# Fitting an antibody to a basic patch on a DUF2835 protein

Lysine and arginine pose a double problem for a binder: their charged tips are costly to pull out of water, while their long carbon stems suit nonpolar neighbors. Both sat at the center of this site, where a helix ran into a loop and a strand on a DUF2835 domain-containing protein from Gammaproteobacteria.

Target sequence: MKEFYFTLSMSYSQCLAYYKGRISAVQVIDDAGRKIRFPANKLLPYMSQIGIRGRFRLLLDANNKFIRLDRVH

Starting antibody Fv: VH: EVQLVQSGAEVKKPGSSVKVSCKASGYTFNKGIISWVRQAPGQGLEWMGEILLPLGETYYAQKFQGRVTITADESTSTAYMELSSLRSEDTAVYYCARWASGGAYSDYWGQGTLVTVSS VL: NFMLTQPHSVSESPGKTVTISCTRSSGDIFINYVQWYQQRPGSAPTTVIYRNNERQSGVPDRFSGSIDSSSNSASLTISGLKTEDEADYYCQSADTDNNPLVFGGGTKLTVL

Folding the sequences together gives this model.
């Protein structure tokens, strides 16, 4: 099991791109400078009318498959 | 069945404005996205902008920012695209299109509206 | 902003397979879904592929879409070519920020 920590800040306007269904994947840079990618629909539970702002923990299995995305702050 | 029926062809003078209508039927008009796309003679497709319903938020291509206004009227199930300060290079067929994803809606295109800008 | 580059024309014989490429100039092709449209002369475009590889209702299964991250491109593949497939084909994707839609320049497919 692999853990990745990152900060994400998105305006409401940026969240709309996800609601429009036009985005397939999210790419972020974690605290260690690593580029990580996960399915865009995993962000939907955290989106609101004020956007997203917070810290997240991404869990992947040994084969880099998505396990969980948690908001930590 | 979903249909998008556009207003008829127009001939306009440079410097004037045109307002093209797109009447929707066969689905709940107050949901989804109506995009506007144009095609100059012998050229490809060019996205102009769109409106996201029901919120009514609009997004415009940078090239048309300040000249294009997209609106919608739920009571008549009609979307509109108005292009101002017309030039000869705005001569094109203008299409409305409904964006659908996830299989709930299919993409549908209006029949197109020819706008000719000439002196 | 980015561009989608397609070949201006492609041709192939009936019954054969053709692939039309669509290369994204900046940003990763896999981030934003790619759509493919078919346009016959004098007609409005129609959607053939959406979300990279999903066929629109009524589109034959000989039409398929794919993404290649290494070349930063999408492809439309038409197998078992028929003369009715002769048309212009456009790819389309979006930018993540502000979400503008961008069309490729179009490819004229000739079936000889």
């Amino acid at each position: 099991m692999k853990e990745f920590y990152f900060t994400l800040s998105m305006s409401y306007s940026q969240c709309l791109a996800y609601y429009k269904g036009r985005i397939s994947a999210v790419q972020v840079i974690d605290d260690a400078g690593r580029k990580i990618r996960f399915p865009a629909n995993k962000l939907l539970p955290y989106m609101s009318q004020i956007g997203i702002r917070g810290r997240f923990r991404l869990l992947l299995d040994a084969n880099n498959k998505f396990i969980r995305l948690d908001r930590v702050h | 069945e979903v249909q998008l029926v556009q207003s008829g062809a127009e001939v306009k003078k440079p410097g004037s404005s045109v307002k093209v209508s797109c009447k929707a039927s066969g689905y709940t008009f107050n949901k989804g996205i109506i995009s506007w796309v144009r095609q100059a003679p012998g050229q490809g497709l060019e996205w102009m902008g769109e409106i996201l319903l029901p919120l009514g938020e609009t997004y415009y291509a940078q090239k048309f920012q300040g000249r294009v206004t997209i609106t919608a009227d739920e009571s008549t199930s009609t979307a509109y695209m108005e292009l101002s300060s017309l030039r000869s290079e705005d001569t094109a067929v203008y299409y409305c299109a409904r964006w659908a994803s996830g299989g709930a809606y299919s993409d549908y295109w209006g029949q197109g509206t020819l706008v000719t800008v000439s002196s | 902003n980015f561009m989608l580059t397609q070949p201006h024309s492609v041709s192939e014989s009936p019954g054969k397979t053709v692939t039309i490429s669509c290369t994204r100039s900046s940003g990763d092709i896999f981030i934003n879904y790619v759509q493919w449209y078919q346009q016959r002369p004098g007609s409005a475009p129609t959607t053939v592929i959406y979300r990279n590889n999903e066929r629109q209702s009524g589109v034959p299964d000989r039409f398929s879409g794919s993404i290649d991250s290494s070349s930063n491109s999408a492809s439309l593949t038409i197998s078992g070519l028929k003369t009715e497939d002769e048309a212009d084909y456009y790819c389309q994707s979006a930018d993540t920020d502000n979400n503008p839609l961008v069309f490729g320049g179009g490819t004229k497919l000739t079936v000889l």

All structures and binding changes here were computed predictions, not observations. Numbering is sequential along each chain rather than by an antibody scheme. Antibody residues are marked heavy or light, and the incumbent is the best design so far.

At the start, heavy Glu50 formed salt bridges with target Lys20 and Arg22, while light Tyr33 lay along the target loop from Gly21 to Ser24.

## 1. Heavy Trp99

When glutamate in place of heavy Trp99 was modeled, the complex was stabilized. The tryptophan, in CDR-H3, had only grazed target Lys20, whereas the glutamate formed a salt bridge with target Arg22. Heavy Ala104 also settled against that arginine, and light Ile31 gained a backbone hydrogen bond to target Ser24. Trading a poorly engaged ring for a complementary charge probably explained the gain, and this variant became the incumbent.

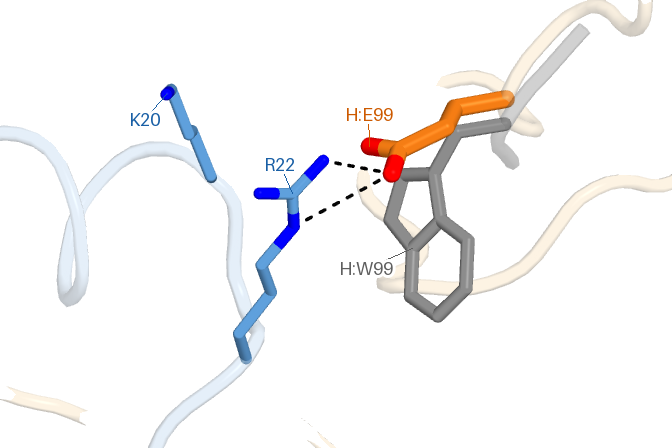
Glutamate (orange) in place of heavy Trp99 (gray), with target Lys20 and Arg22 (blue). In every panel, a dashed line is a polar contact in that particular model; the text goes by what most predictions agree on, which may be fewer bonds.

## 2. Heavy Leu52 and light Tyr33

Per the model, isoleucine in place of heavy Leu52, together with asparagine in place of light Tyr33, probably lowered affinity sharply. The CDR-H2 leucine had rested on target Leu16 and Lys20. The CDR-L1 tyrosine had covered target Arg22, Ile23 and Ser24, its backbone hydrogen-bonded to the arginine's. The variant could not be placed reliably, and neither edit could be blamed alone.

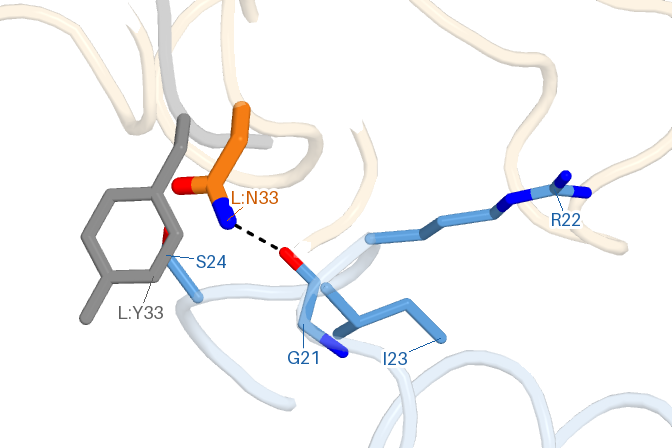
Asparagine in place of light Tyr33, with target Gly21 through Ser24.

## 3. Light Asn99

For glutamine in place of light Asn99, the predicted binding verdict was neutral. The CDR-L3 asparagine had just brushed target Arg22. The longer glutamine reached target Leu16 and hydrogen-bonded to target Lys20 and the Ser13 backbone, with a backbone hydrogen bond to Arg22 besides. Heavy Ala104 lost its packing on that arginine, perhaps offsetting these gains. The incumbent stayed.

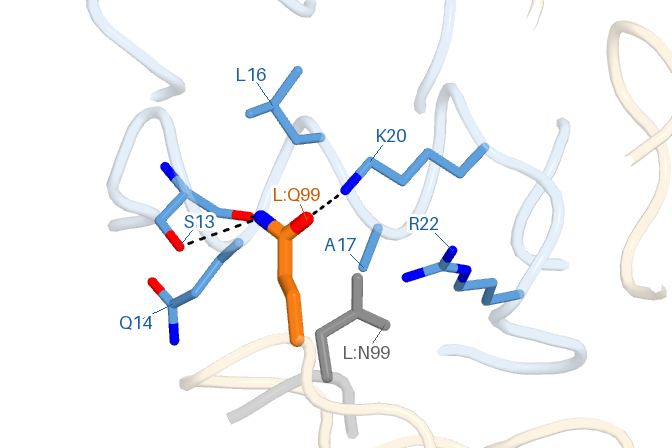
Glutamine in place of light Asn99, with target Ser13, Leu16, Lys20 and Arg22.

## 4. Heavy Glu57 and light Tyr33

With phenylalanine in place of heavy Glu57 and tryptophan in place of light Tyr33, predicted binding weakened greatly. The CDR-H2 glutamate had only skimmed target Tyr12 and Leu16, while the tyrosine had fitted closely against the loop. No dependable binding geometry emerged. The larger indole may have crowded the loop, but the edits were not tested separately.

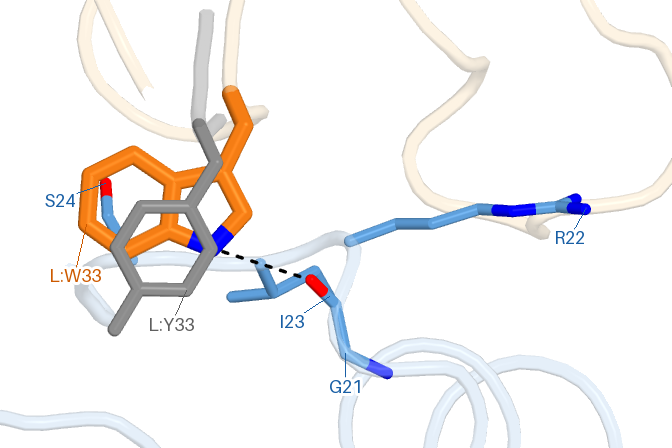
Tryptophan in place of light Tyr33, with target Gly21 through Ser24.

## 5. Light Thr96

Serine in place of light Thr96 left predicted binding essentially unchanged. Both residues, in CDR-L3, lightly touched target Ala17 and Ile23, and serine also brushed target Gln14. Threonine's extra methyl group seemed to matter little here, and the edit was not kept.

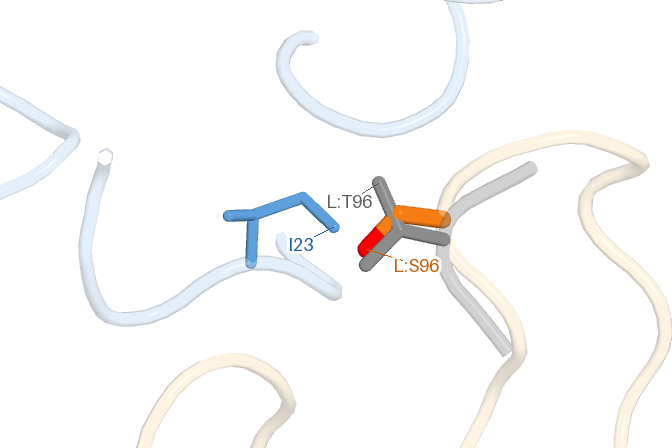
Serine in place of light Thr96, with target Ile23.

## 6. Heavy Leu52

Computationally, the variant carrying arginine in place of heavy Leu52 bound far less favorably than the incumbent. Leucine's packing on target Leu16 and Lys20 gave way to an uncertain complex. A long, positive side chain was probably both crowded and repelled beside the target lysine.

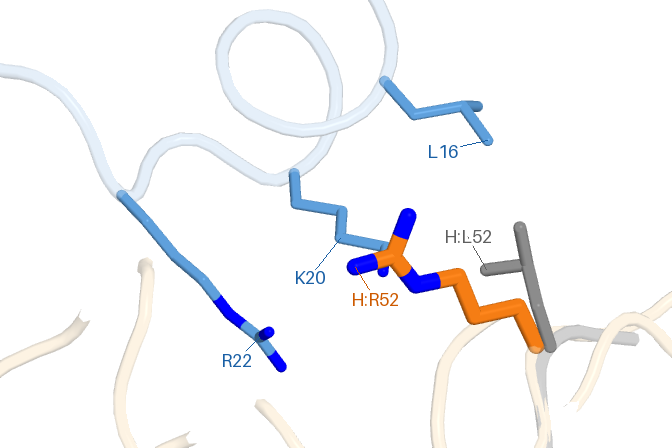
Arginine in place of heavy Leu52, laid onto the earlier design's pose, with target Leu16, Lys20 and Arg22.

## 7. Heavy Ile33

When histidine in place of heavy Ile33 was modeled, the complex was severely destabilized. The CDR-H1 isoleucine had pressed against target Lys20, and the variant had no trustworthy placement. A flat, polar ring may have been a poor partner for the lysine's carbon stem.

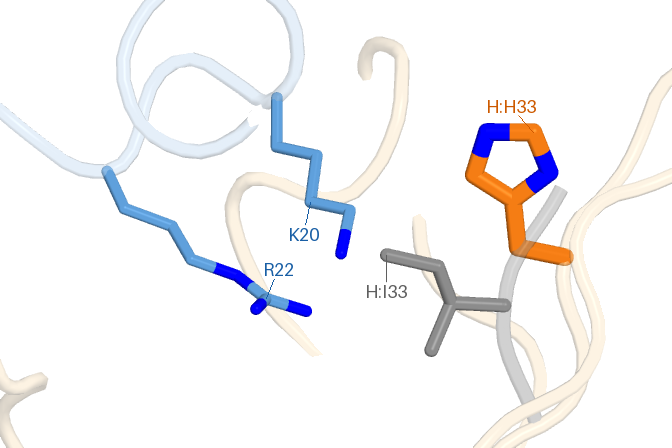
Histidine in place of heavy Ile33, with target Lys20 and Arg22.

## 8. Heavy Ile33

Per the model, tyrosine in place of heavy Ile33 probably lowered affinity steeply. Again, no reliable arrangement replaced the contact with target Lys20. Losses with two different rings suggested a space suited to a compact aliphatic side chain.

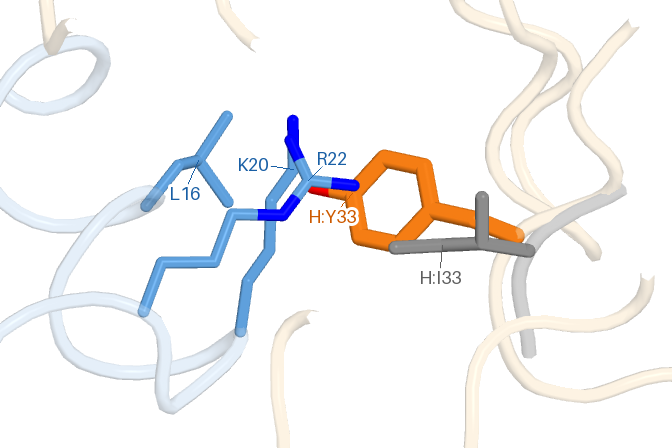
Tyrosine in place of heavy Ile33, laid onto the earlier design's pose, with target Leu16, Lys20 and Arg22.

## 9. Heavy Glu99

For tyrosine in place of heavy Glu99, the computed binding verdict was unfavorable. The salt bridge to target Arg22 became a hydrogen bond with packing. Heavy Ala104 left that arginine and bonded backbone to backbone with target Lys20. These neutral contacts apparently could not repay the lost charge pairing, and glutamate stayed.

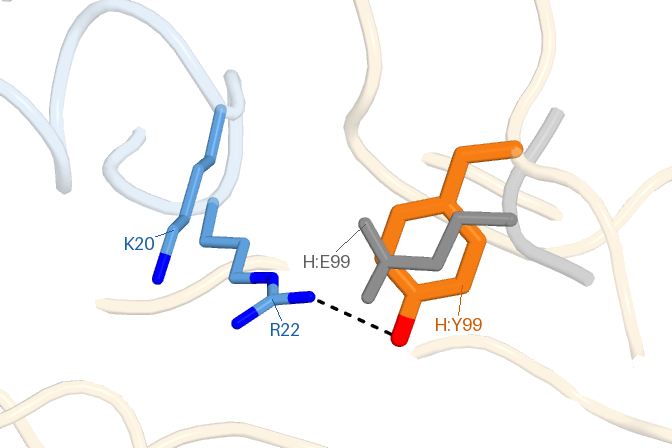
Tyrosine in place of heavy Glu99, with target Lys20 and Arg22.

## 10. Heavy Leu52

With threonine in place of heavy Leu52, modeled binding held steady. Packing on target Leu16 and Lys20 shrank to a faint touch on the lysine. Heavy Ala104 slipped off target Arg22 and light Ile31 lost a backbone hydrogen bond to target Ser24, while light Phe30 gained contact with target Gln27. Leucine's full bulk seemed dispensable, though the incumbent was retained.

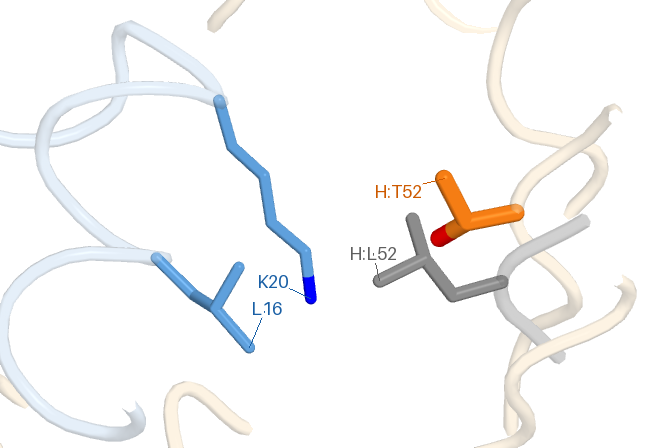
Threonine in place of heavy Leu52, with target Leu16 and Lys20.

## 11. Light Asn32

Aspartate in place of light Asn32 weakened predicted binding. Either residue merely skirted target Arg22 through Ser24, but the CDR-L1 neighbors, light Phe30 and Ile31, lost backbone hydrogen bonds to target Ser24. The new charge formed no salt bridge and may instead have unsettled the pairing of the loops.

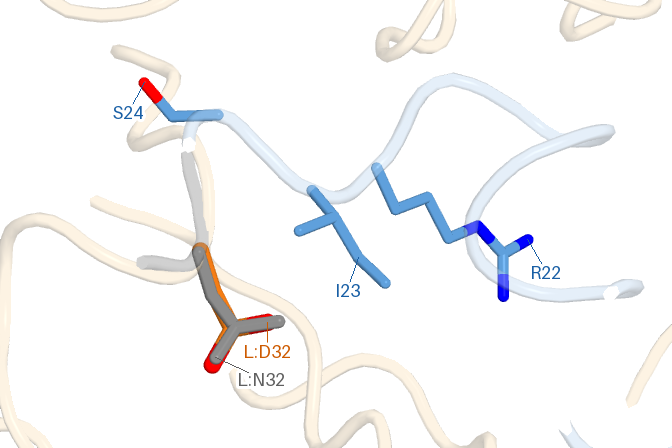
Aspartate in place of light Asn32, with target Arg22, Ile23 and Ser24.

## 12. Light Tyr33

Computationally, the variant with leucine in place of light Tyr33 bound less favorably than the incumbent. Leucine kept both the backbone hydrogen bond and the packing along target Arg22 through Ser24, so the contacts did not explain the loss. A flat ring may simply have covered that surface better.

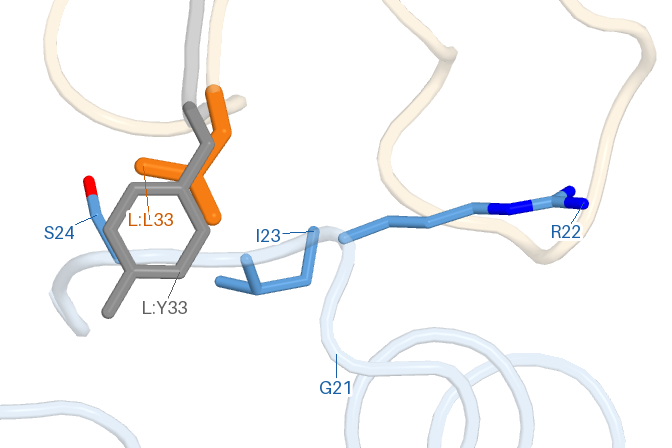
Leucine in place of light Tyr33, with target Gly21 through Ser24.

## 13. Heavy Leu52

When glutamate in place of heavy Leu52 was modeled, the complex was destabilized. Although an acid might have paired with target Lys20, no convincing geometry emerged. Burying a charge where leucine had met target Leu16 perhaps cost more than it returned.

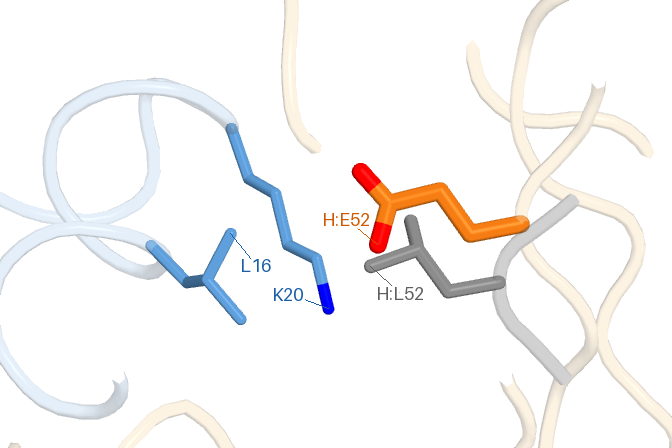
Glutamate in place of heavy Leu52, with target Leu16 and Lys20.

## 14. Light Tyr33

Per the model, serine in place of light Tyr33 probably lowered affinity. The antibody's position became uncertain. Serine offered a hydroxyl without a ring, and was likely too small to cover target Arg22 through Ser24.

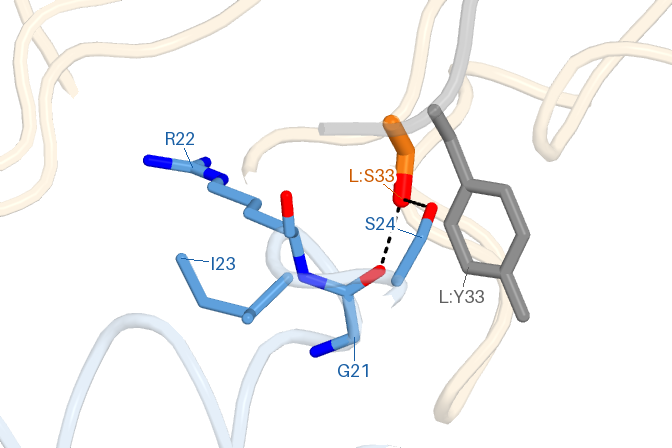
Serine in place of light Tyr33, with target Gly21 through Ser24.

## 15. Heavy Ser101

For isoleucine in place of heavy Ser101, the predicted binding verdict was favorable. The CDR-H3 serine had made no lasting contact, whereas isoleucine lay against target Tyr19, plausibly burying fresh nonpolar surface. Target Lys20 gained packing from heavy Tyr59 and a backbone hydrogen bond with heavy Gly102. Heavy Ala104 lost contact with target Arg22, and light Ile31 lost a hydrogen bond to target Ser24. This variant became the incumbent.

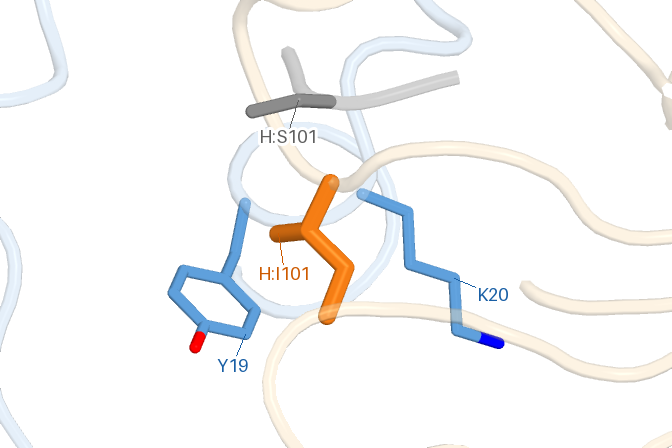
Isoleucine in place of heavy Ser101, with the old binder laid onto the new pose beside target Tyr19 and Lys20.

## 16. Heavy Leu52 and Glu99

With valine in place of heavy Leu52 and tryptophan in place of heavy Glu99, computed binding weakened. The leucine had by now shifted onto target Tyr19, which valine scarcely reached, and tryptophan only grazed target Arg22. New packing by heavy Leu55, Glu57 and Tyr59 did not compensate. The lost salt bridge was a likely cause, given the first variant, although valine's share was unknown.

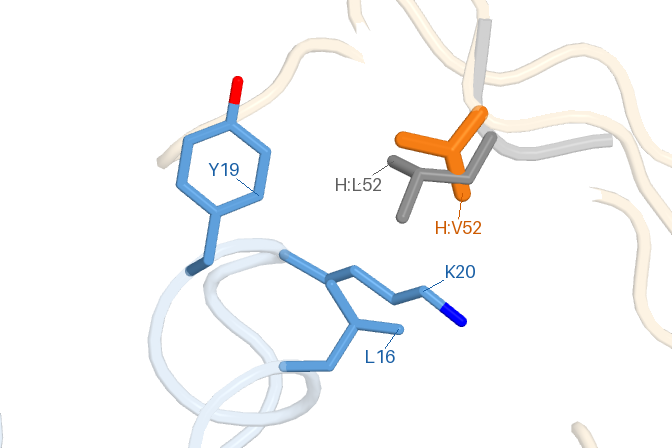
Valine in place of heavy Leu52, with target Leu16, Tyr19 and Lys20.

## 17. Heavy Glu57 and light Ala94

Isoleucine in place of heavy Glu57, combined with serine in place of light Ala94, strengthened predicted binding. The isoleucine remained peripheral, brushing target Leu16, and the CDR-L3 serine rested on target Arg22 as alanine had. Light Thr96 gained packing on target Ile23. These modest shifts did not clearly explain the gain or single out either edit. Both were carried forward.

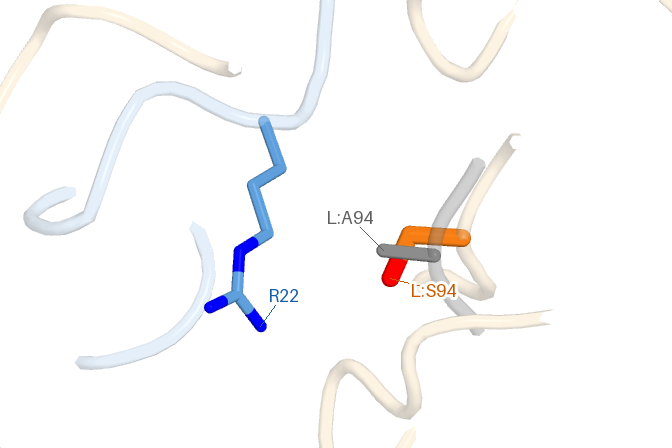
Serine in place of light Ala94, with target Arg22.

## 18. Light Phe30

Computationally, the variant carrying tryptophan in place of light Phe30 bound comparably to the incumbent. The larger CDR-L1 ring kept contact with target Gln27 and Arg37 and added target Ala25, which light Ile31 stopped packing against. The contact seemed merely to change hands, and phenylalanine stayed.

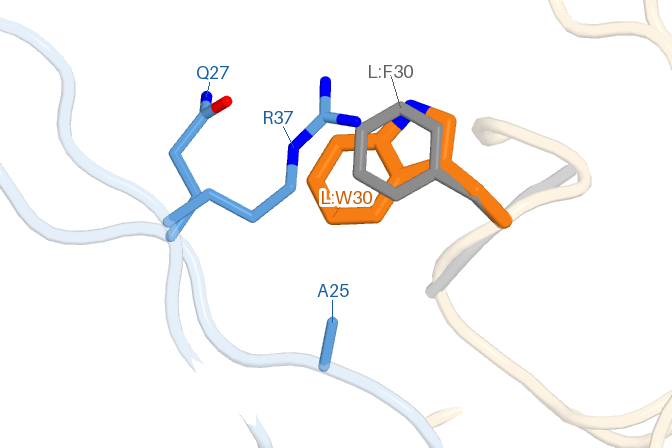
Tryptophan in place of light Phe30, with target Ala25, Gln27 and Arg37.

## What the predictions favored

Variant 17 was the best overall, carrying heavy Ile57, Glu99 and Ile101 and light Ser94. It was predicted to bind far better than the start, with a confidently modeled interface.

Final sequence: VH: EVQLVQSGAEVKKPGSSVKVSCKASGYTFNKGIISWVRQAPGQGLEWMGEILLPLGITYYAQKFQGRVTITADESTSTAYMELSSLRSEDTAVYYCAREAIGGAYSDYWGQGTLVTVSS VL: NFMLTQPHSVSESPGKTVTISCTRSSGDIFINYVQWYQQRPGSAPTTVIYRNNERQSGVPDRFSGSIDSSSNSASLTISGLKTEDEADYYCQSSDTDNNPLVFGGGTKLTVL

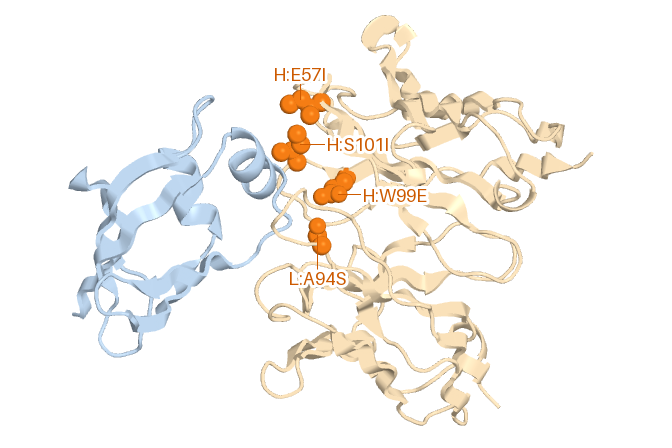
The final complex, with the target pale blue, the binder pale orange and side chains that differ from the start as orange spheres.

The predictions favored acids placed to pair directly with the target's charges: heavy Glu50 with target Lys20 and Arg22, and heavy Glu99 with that same arginine. Around them, they favored aliphatic heavy Ile33 against the lysine, nonpolar heavy Ile101 against target Tyr19, and light Tyr33 along the target loop, supported by CDR-L1 backbone hydrogen bonds. Heavy Ile57 and the small light Ser94 were supported only as a pair.

They disfavored rings at heavy 33, either charge at heavy 52, aromatics at heavy 99, an acid at light 32, and every variant that replaced light Tyr33. Conservative edits at light 30, 96 and 99 made little difference, even when they added contacts.